# An Antibody Fv on a Bacterial Cupin: Side Chains at the Interface

The target is a bacterial cupin, a member of a family built on a small β-barrel. The binder is an antibody Fv, with one VH and one VL domain. Structures and outcomes alike are computed, a model's estimate of binding rather than a measurement. Residues are numbered sequentially along each chain shown.

Target sequence: MKKLLVAACLVATFSGQALASEEPSLSDKLAPKVEQLAKSTLSWEGSELPAYGEGTPEITVLKITIPAKAQLPLHEHPAINAGVLTKGQLTVITQDKVAGKKELKMKAGDSLIEVVNTCHYGRNEGDEPAEIIVFYAGTKDQVVTTPSKRCV

Starting binder, VH and VL: VH: QVHLVQSGAEVKKPGASVKVSCKASGYTITNDYVHWVRQAPGQRLEWMGWIWAYKGETRYSQKFQDRVTITRDTSASTAYMELSSLRSEDTAVYYCALEKVEYFLFPEPIWGQGTMVTVSS VL: DIVMTQSPDSLAVSLGERATINCKSSQNLKYEDYPHNFLAWYQQKPGQPPKLLFYWASNPASGVPDRFSGSGSGTDFTLTISSLQAEDVAVYYCHQDYSEEWTFGGGTKVEIK

Predicted complex (target, then binder):
Amino acid sequence: MKKLLVAACLVATFSGQALASEEPSLSDKLAPKVEQLAKSTLSWEGSELPAYGEGTPEITVLKITIPAKAQLPLHEHPAINAGVLTKGQLTVITQDKVAGKKELKMKAGDSLIEVVNTCHYGRNEGDEPAEIIVFYAGTKDQVVTTPSKRCV
Amino acid sequence: QVHLVQSGAEVKKPGASVKVSCKASGYTITNDYVHWVRQAPGQRLEWMGWIWAYKGETRYSQKFQDRVTITRDTSASTAYMELSSLRSEDTAVYYCALEKVEYFLFPEPIWGQGTMVTVSS
Amino acid sequence: DIVMTQSPDSLAVSLGERATINCKSSQNLKYEDYPHNFLAWYQQKPGQPPKLLFYWASNPASGVPDRFSGSGSGTDFTLTISSLQAEDVAVYYCHQDYSEEWTFGGGTKVEIK
Repeated sequence: MKKLLVAACLVATFSGQALASEEPSLSDKLAPKVEQLAKSTLSWEGSELPAYGEGTPEITVLKITIPAKAQLPLHEHPAINAGVLTKGQLTVITQDKVAGKKELKMKAGDSLIEVVNTCHYGRNEGDEPAEIIVFYAGTKDQVVTTPSKRCV
Repeated sequence: QVHLVQSGAEVKKPGASVKVSCKASGYTITNDYVHWVRQAPGQRLEWMGWIWAYKGETRYSQKFQDRVTITRDTSASTAYMELSSLRSEDTAVYYCALEKVEYFLFPEPIWGQGTMVTVSS
Repeated sequence: DIVMTQSPDSLAVSLGERATINCKSSQNLKYEDYPHNFLAWYQQKPGQPPKLLFYWASNPASGVPDRFSGSGSGTDFTLTISSLQAEDVAVYYCHQDYSEEWTFGGGTKVEIK
């Protein structure tokens, strides 16, 4: 009803602005742009994130370069972590006794809310190195990665 | 560059205990595993256990679990293996091996030089 | 407990000839669809600690000469030296880290014939 008339009215009310509105104003070019890449209480595979730890917070930020064709070790993270793939491609695979097997394929620009206390690994199936920046939200002296000994 | 230095050779009588140290130089043991492996003369490598330096958690081989204690001192960057109630068949070279935790690399172990323990009456 | 069985116990090979060492595990060392077998090969020379040659069955450690190769999957694994050199005289061990515990094979002593 009003929406159909609004669509027609939008064309009618803004007809003279079609050419002008295709070019952003100077104020639009100066305004910050915000794009939400992720917001969740769940990891990418659907498991609940744990509560934040108690005690002194400690943030660790890693840039990880993954060679072309690399298949990485099985591991887990005890800290809540998120990352952005900045270059290349990466496949993240859960391989966990409880969470089972799920796959996430990432390309440059993709964000990741990573699994916590869940065994997983990555592989770069591409011909170029991949780069991912990962933010770990832990507590002071908490390790951010534990090795595969409990995954098998 | 990480280098493991073990304590010197020891001669013990049956029934005694021995404590071997393994110090990492140029590296602080934190999120790493330290394994202990022994080798009697002419015999296979025999895994004794590990310690996870981060939590101090240990896992022992069933063969040794009643006699072995593995500990660490993170401020000294040193792991220890104590074997009690020694017998002549405990005569062996005792190795430590550091398994560094690496996110994207296979954790190639770094081995100590070995400590000869001789148990004789 | 995972039992690692090597064959042969000893092997005499002429310089420049192929040496083949077999390792069998009592259980599968491949975890489902995870691409890597939890199998390693070590070389040990007299008076020295073990030196890693291969991890994940077929991935060479740093500095391993091209004449060495690791192969196999599941329960059956092979270390091959395509052209034996004098410096390859050693005892070779297979090793599993599938479980939280390490297990070594009995070793294979390689000698020049």

## The site

The modelled site joins two loop regions of the target, Gln71–His75 and the C-terminal stretch Asp141–Cys151, to strand residues including Leu62, Gln95, Lys101 and Tyr121. It is mixed in character: Leu, Val and Pro offer greasy surface, while Lys101, Lys149 and Arg150 carry positive charge.

In the starting complex, VH lies mainly along the C-terminal stretch. Tyr54 packs against Val143, Tyr33 against Pro147 and Lys149, and Glu99 forms a salt bridge with Lys149. VL covers the other side through its long CDR-L1, where Asp33 pairs with Lys101 and Tyr34 and Pro35 pack around Tyr121.

## VH T30R + VH Y33F + VL F38Y

Thr30 and Tyr33 sit in CDR-H1, Phe38 in CDR-L1. Thr30 has no steady target contact, Tyr33 packs on Pro147 and Lys149, and Phe38 packs on Val152.

According to the structural model, T30R + Y33F + F38Y increases binding to the target. The mutant becomes the reference. Phe33 and Tyr38 keep the old contacts, Arg30 finds no steady one, and VH Trp52 now also packs on Pro147. Aromatic character is retained at both ring positions, but the contacts do not show which mutation matters.

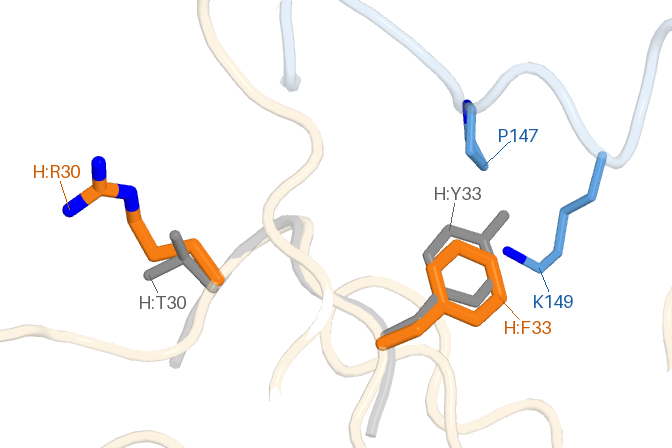
Close-up of VH Y33F and T30R near target Pro147 and Lys149, with old side chains gray, new ones orange and target residues blue. In every panel, a dashed line is a polar contact in that particular model; only those that persist from model to model count as bonds in the text.

## VH V101I + VH F104M + VL Y38R

Val101 and Phe104 belong to CDR-H3. Val101 packs on target Thr146 and Pro147, Phe104 on Ile64, Leu72 and His75. In CDR-L1, Tyr38 packs on Val152.

V101I + F104M + Y38R is likely, relative to the reference, highly detrimental to binding the target. The reference stands. The model no longer settles on a reliable placement, so there are no new contacts to interpret. Arginine brings charge to a position that had faced a greasy valine, a plausible contributor, though the three mutations are not separated.

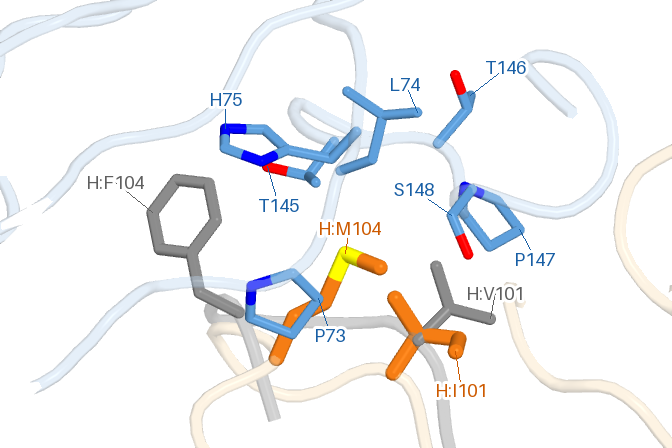
Close-up of VH F104M and V101I near target residues Pro73 to His75 and Thr145 to Ser148.

## VH Y54F + VL P35K

Tyr54, in CDR-H2, packs on target Val143. Pro35, in CDR-L1, packs on Gln71 and Tyr121.

Entry Y54F + P35K has a predicted effect that is strongly unfavorable for binding. The reference is retained. No trustworthy arrangement of the complex emerges. Y54F removes only a hydroxyl, whereas P35K puts a long, charged chain in place of a compact ring; the second looks the more disruptive, but this mutant cannot prove it.

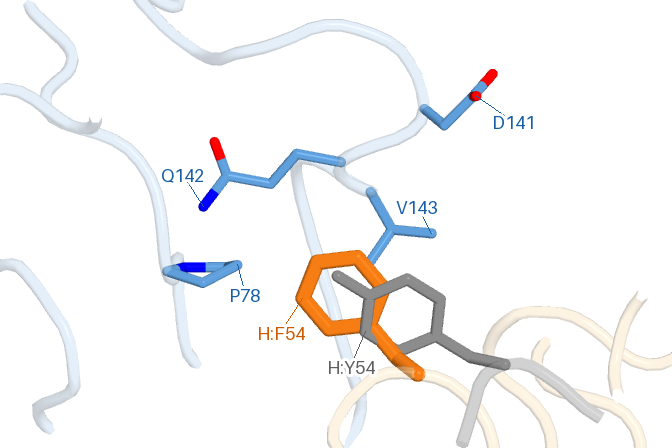
Close-up of VH Y54F near target Pro78, Asp141, Gln142 and Val143.

## VL Y31V + VL H36T

Both residues lie in CDR-L1. Tyr31 packs on target Leu74, Gln95, Cys151 and Val152 and hydrogen-bonds to the backbone of Cys151. His36 packs on Gln71.

If the reference is edited by Y31V + H36T, it is predicted to bind the target about as strongly. The reference does not change. Val31 keeps only Gln95 and Val152, and Thr36 makes just a slight contact with Gln71. VL also loses contacts from Glu32, Pro35 and Tyr38, while VH Tyr103 gains a backbone hydrogen bond to Thr145 and VH Phe104 packs on Pro73. These gains may offset the losses.

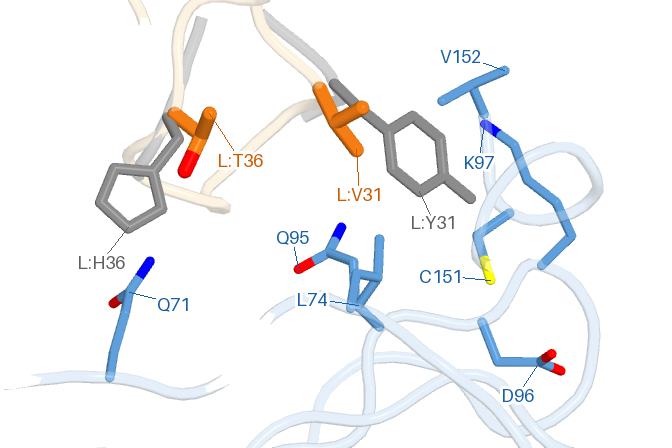
Close-up of VL Y31V and H36T near target Gln71, Leu74, Gln95 to Lys97, Cys151 and Val152.

## VL P35F

Pro35 in CDR-L1 is changed alone. In the reference it packs on target Gln71 and Tyr121.

In this binder, P35F is predicted to reduce binding sharply. The reference remains in place. The complex loses its dependable modelled pose. Phenylalanine is greasy but much bulkier than proline, so the likely difficulty is size rather than polarity.

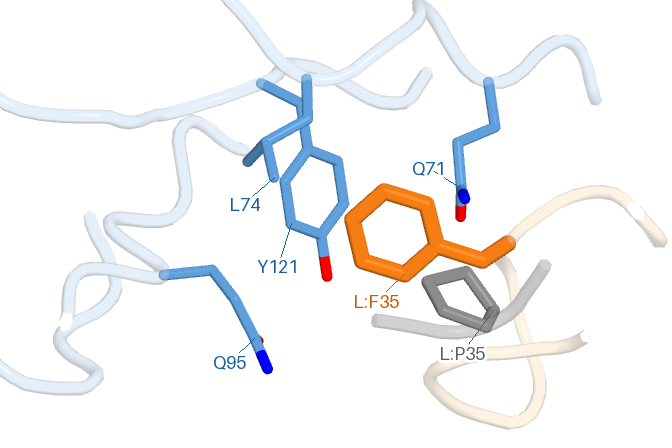
Close-up of VL P35F near target Gln71, Leu74, Gln95 and Tyr121.

## VL Y38F

This mutation restores the starting residue at position 38 of CDR-L1. Tyr38 packs on target Val152.

According to the structural model, Y38F leaves binding to the target essentially unaffected. The reference keeps Tyr38. Phe38 still packs on Val152; elsewhere, VH Tyr54 gains Gln142 and VH Trp52 loses Pro147. The aromatic ring appears sufficient here, with the hydroxyl adding little.

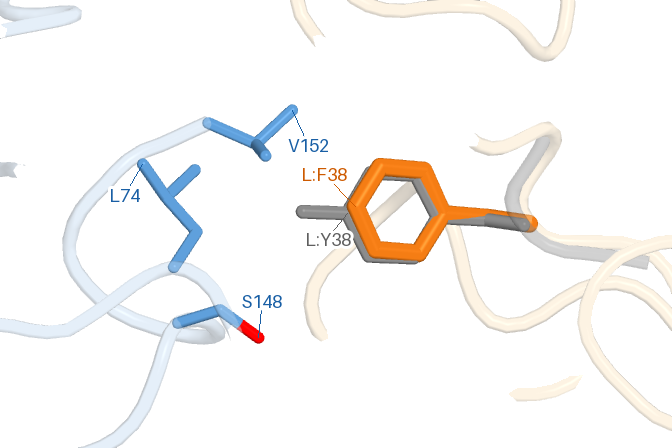
Close-up of VL Y38F near target Leu74, Ser148 and Val152.

## VH E99H + VH Y103N + VL Y31W

In CDR-H3, Glu99 forms a salt bridge with target Lys149 and Tyr103 packs on Leu62. In CDR-L1, Tyr31 packs on Leu74, Gln95, Cys151 and Val152 and hydrogen-bonds to the backbone of Cys151.

E99H + Y103N + Y31W is likely, relative to the reference, highly detrimental to binding the target. The reference is kept. His99 only grazes Lys149, and Asn103 has no steady contact. Trp31 still packs on Leu74, Gln95 and Val152, and its backbone bonds to Gln95. Loss of negative charge opposite Lys149 and of an aromatic ring near Leu62 probably both count, in unknown proportion.

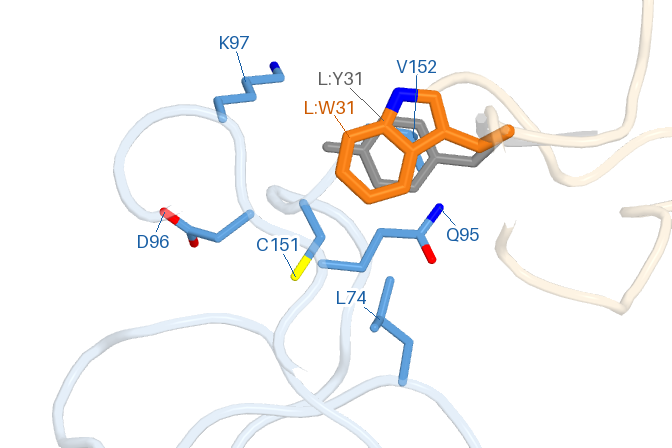
Close-up of VL Y31W near target Leu74, Gln95 to Lys97, Cys151 and Val152.

## VL Y34N

Tyr34, in CDR-L1, packs on target Leu74 and Tyr121 and hydrogen-bonds to the backbone of Leu74.

Entry Y34N has a predicted effect that is strongly unfavorable for binding. The reference holds. Asn34 still packs on Leu74 and hydrogen-bonds to the backbone of Lys149, but Tyr121 is lost. VL Tyr31 also gives up Leu74 and Gln95. Asparagine can replace a hydrogen bond but not the broad aromatic surface, which likely explains the loss.

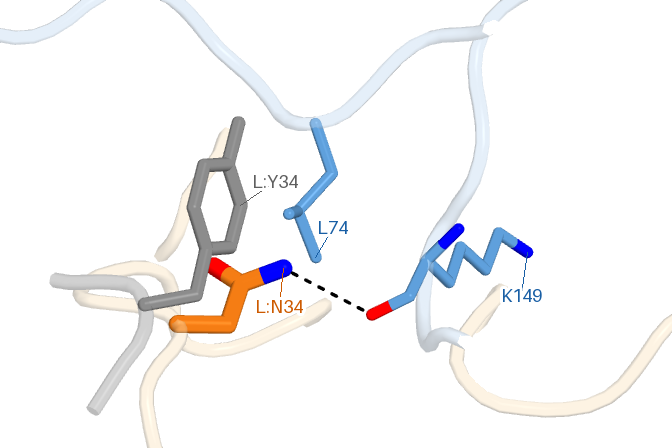
Close-up of VL Y34N near target Leu74 and Lys149, with the old binder laid onto the new pose.

## VH Y54E + VH E99A + VL Y38F

Tyr54 in CDR-H2 packs on target Val143, Glu99 in CDR-H3 pairs with Lys149, and Tyr38 in CDR-L1 packs on Val152.

If the reference is edited by Y54E + E99A + Y38F, it is predicted to bind the target far less strongly. The reference is unaltered. No reliable pose is left to read. Since Y38F alone is close to neutral, suspicion falls on the VH pair: one puts charge beside a valine, the other removes charge opposite a lysine.

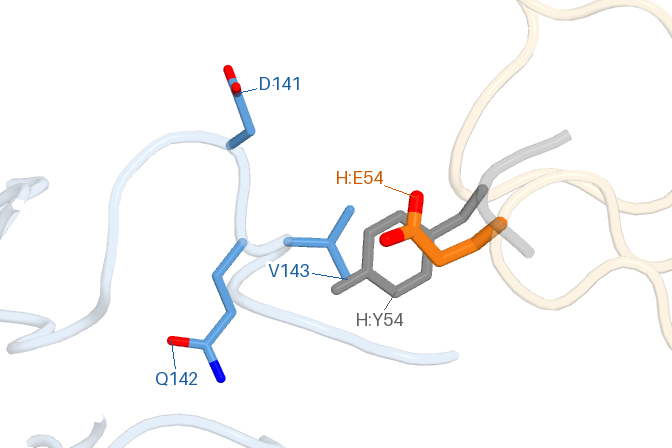
Close-up of VH Y54E near target Asp141, Gln142 and Val143.

## VH Y54S + VL Y31V

Tyr54 again packs on target Val143. Tyr31 contacts Leu74, Gln95, Cys151 and Val152, with a hydrogen bond to the backbone of Cys151.

In this binder, Y54S + Y31V is predicted to reduce binding sharply. The reference carries on. The model cannot place this complex with confidence. Y31V was tolerated alongside H36T, so the loss of the large ring at position 54 is the likelier cause, though not an isolated one.

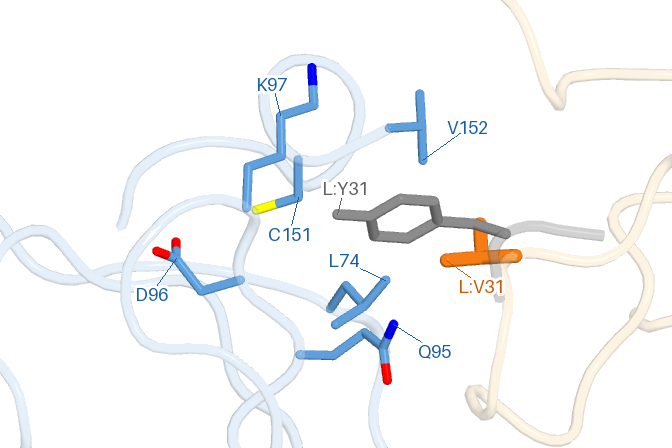
Close-up of VL Y31V near target Leu74, Gln95 to Lys97, Cys151 and Val152.

## VH F104Y

Phe104, in CDR-H3, packs on target Ile64, Leu72 and His75.

According to the structural model, F104Y leaves binding to the target roughly unaffected. The reference retains Phe104. Tyr104 keeps only Ile64, while VL Tyr34 gains a hydrogen bond to the backbone of Leu72. The ring is preserved, and its added hydroxyl seems tolerable.

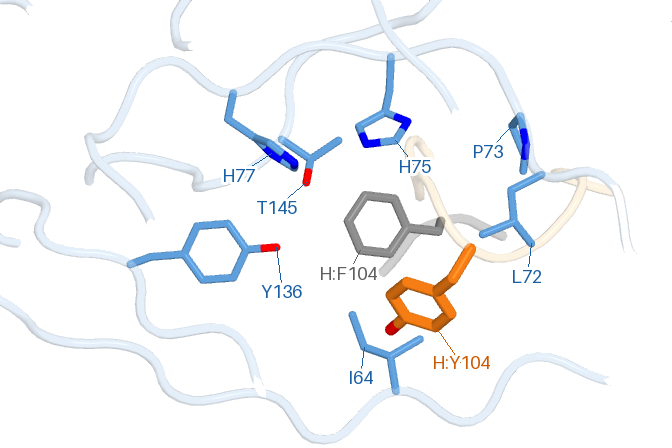
Close-up of VH F104Y near target Ile64, Leu72, Pro73, His75, His77, Tyr136 and Thr145.

## VL D33E

Asp33, in CDR-L1, packs on target Lys101 and forms a salt bridge with it.

D33E is likely, relative to the reference, detrimental to binding the target. The reference keeps Asp33. Glu33 still packs on Lys101, but the salt bridge is gone, as is the hydrogen bond from VL Glu32 to Gln95. VH Tyr54 gains Gln142. The charge is the same, so the longer side chain probably suits this spot less well.

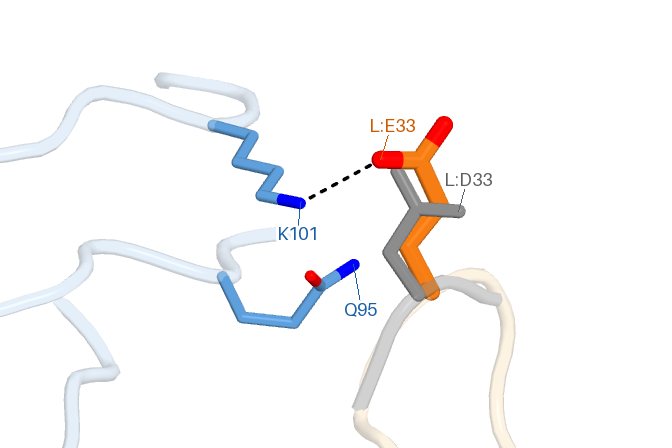
Close-up of VL D33E near target Gln95 and Lys101.

## VH W52Y + VH V101W

Trp52, in CDR-H2, packs on target Thr146, Pro147 and Arg150. Val101, in CDR-H3, packs on Thr146 and Pro147.

Entry W52Y + V101W has a predicted effect that is favorable for binding. Both mutations enter the new reference. Tyr52 and Trp101 both pack on Pro147, and VL Glu100 gains Lys149. A large aromatic at position 101 may offset the smaller one at 52, but the pair was not split.

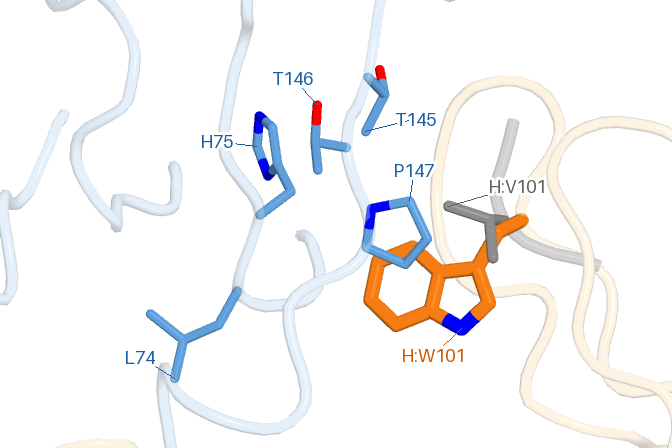
Close-up of VH V101W near target Leu74, His75 and Thr145 to Pro147.

## VH F33L + VH Y54T + VL Y31W

Phe33 in CDR-H1 packs on target Pro147 and Lys149, and Tyr54 in CDR-H2 on Val143. Tyr31 in CDR-L1 packs on Leu74, Gln95, Cys151 and Val152 and hydrogen-bonds to the backbone of Cys151.

If the reference is edited by F33L + Y54T + Y31W, it is predicted to bind the target far less strongly. The reference persists. Leu33 loses Pro147 and Thr54 hardly meets Val143. Trp31 keeps its packing, adds Asp96 and makes a backbone hydrogen bond to Gln95. The loss of two VH rings is the likelier problem.

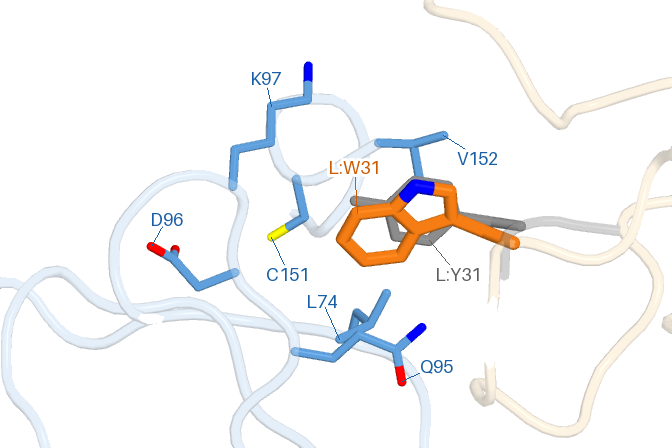
Close-up of VL Y31W near target Leu74, Gln95 to Lys97, Cys151 and Val152.

## VH Y52L + VH Y103W + VH L105I

Tyr52 in CDR-H2 packs on target Pro147. In CDR-H3, Tyr103 packs on Leu62 and Leu105 makes a marginal contact with Pro73.

In this binder, Y52L + Y103W + L105I is predicted to reduce binding. The reference is not replaced. Leu52 has no steady contact, Trp103 shifts to Ile64, and Ile105 remains marginal. Arg30, Tyr54 and Trp101 of VH gain contacts with Asp141, Pro78 and His75, while VH Phe104 and VL Pro35 and Tyr38 each lose one. The missing ring at 52 may contribute, but the cause is unresolved.

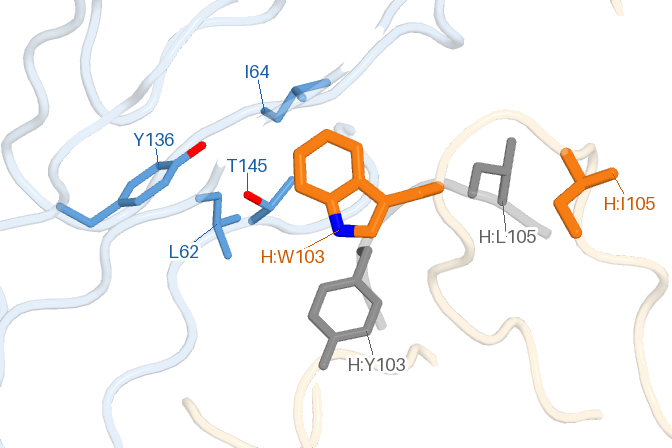
Close-up of VH Y103W and L105I near target Leu62, Ile64, Tyr136 and Thr145, with the old binder laid onto the new pose.

## VL H36N

His36, in CDR-L1, now makes only a slight contact with target Gln71.

According to the structural model, H36N increases binding to the target. Asn36 joins the reference. Its own contact with Gln71 is still slight. Around it, VL Tyr31 gains Arg150 but loses Gln95 and Val152, VL Tyr34 hydrogen-bonds to the backbone of Leu72, the backbone of VL Tyr98 bonds to Arg150, and VH Phe33 loses Lys149. The benefit may be indirect; the contacts do not settle it.

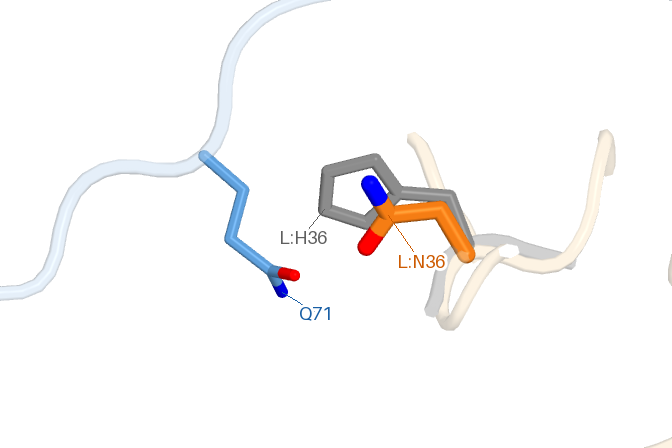
Close-up of VL H36N near target Gln71.

## VL E100D

Glu100, in CDR-L3, makes a faint contact with target Arg150.

E100D is likely, relative to the reference, close to neutral for binding the target. The reference keeps Glu100. Asp100 forms a salt bridge with Arg150, and VH Phe104 gains His77 and Thr145. Both residues carry the same negative charge, which may be why so little changes, even with the added bridge.

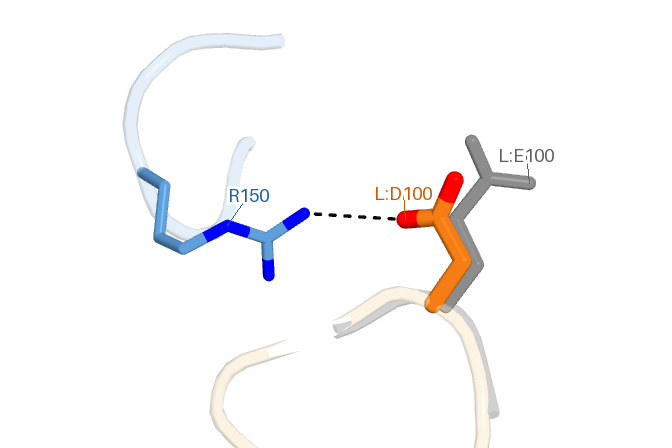
Close-up of VL E100D near target Arg150.

## The final binder

The best design is the H36N mutant. It carries T30R, Y33F, W52Y and V101W in VH, and H36N and F38Y in VL, and its predicted binding is far better than that of the starting binder.

Final binder, VH and VL: VH: QVHLVQSGAEVKKPGASVKVSCKASGYTIRNDFVHWVRQAPGQRLEWMGWIYAYKGETRYSQKFQDRVTITRDTSASTAYMELSSLRSEDTAVYYCALEKWEYFLFPEPIWGQGTMVTVSS VL: DIVMTQSPDSLAVSLGERATINCKSSQNLKYEDYPNNYLAWYQQKPGQPPKLLFYWASNPASGVPDRFSGSGSGTDFTLTISSLQAEDVAVYYCHQDYSEEWTFGGGTKVEIK

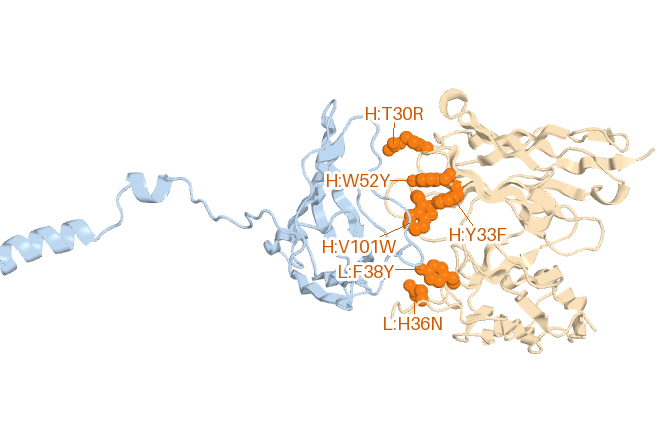
The whole final complex, with the target pale blue, the binder pale orange and the side chains that differ from the start shown as orange spheres.

## What this target wants from a binder

The predictions favor aromatic side chains along the target's C-terminal stretch. In the final model, VH Phe33 and Trp101 pack on Pro147, and VH Tyr54 packs on Val143. Every mutant that alters Tyr54 fares far worse, but always with companion mutations, so the case for keeping it is strong rather than closed.

Negative charge suits the target's lysines. VL Asp33 pairs with Lys101, and even glutamate is predicted to be worse there. VH Glu99 pairs with Lys149; both mutants that lose this charge fare far worse, again in company.

In CDR-L1, the clearest advice is to keep Tyr34 and Pro35: Y34N and P35F are each predicted to be strongly harmful alone. Position 36 favors asparagine, for reasons the contacts leave open. Position 38 accepts either Phe or Tyr, VH position 104 likewise, and VL position 100 takes either acid.

What to avoid, then, is bulk or charge in place of Pro35, loss of the ring at Tyr34, and loss of acidic groups facing the lysines. A new contact is no guarantee either: several mutants gain one and are still predicted to bind no better, or worse.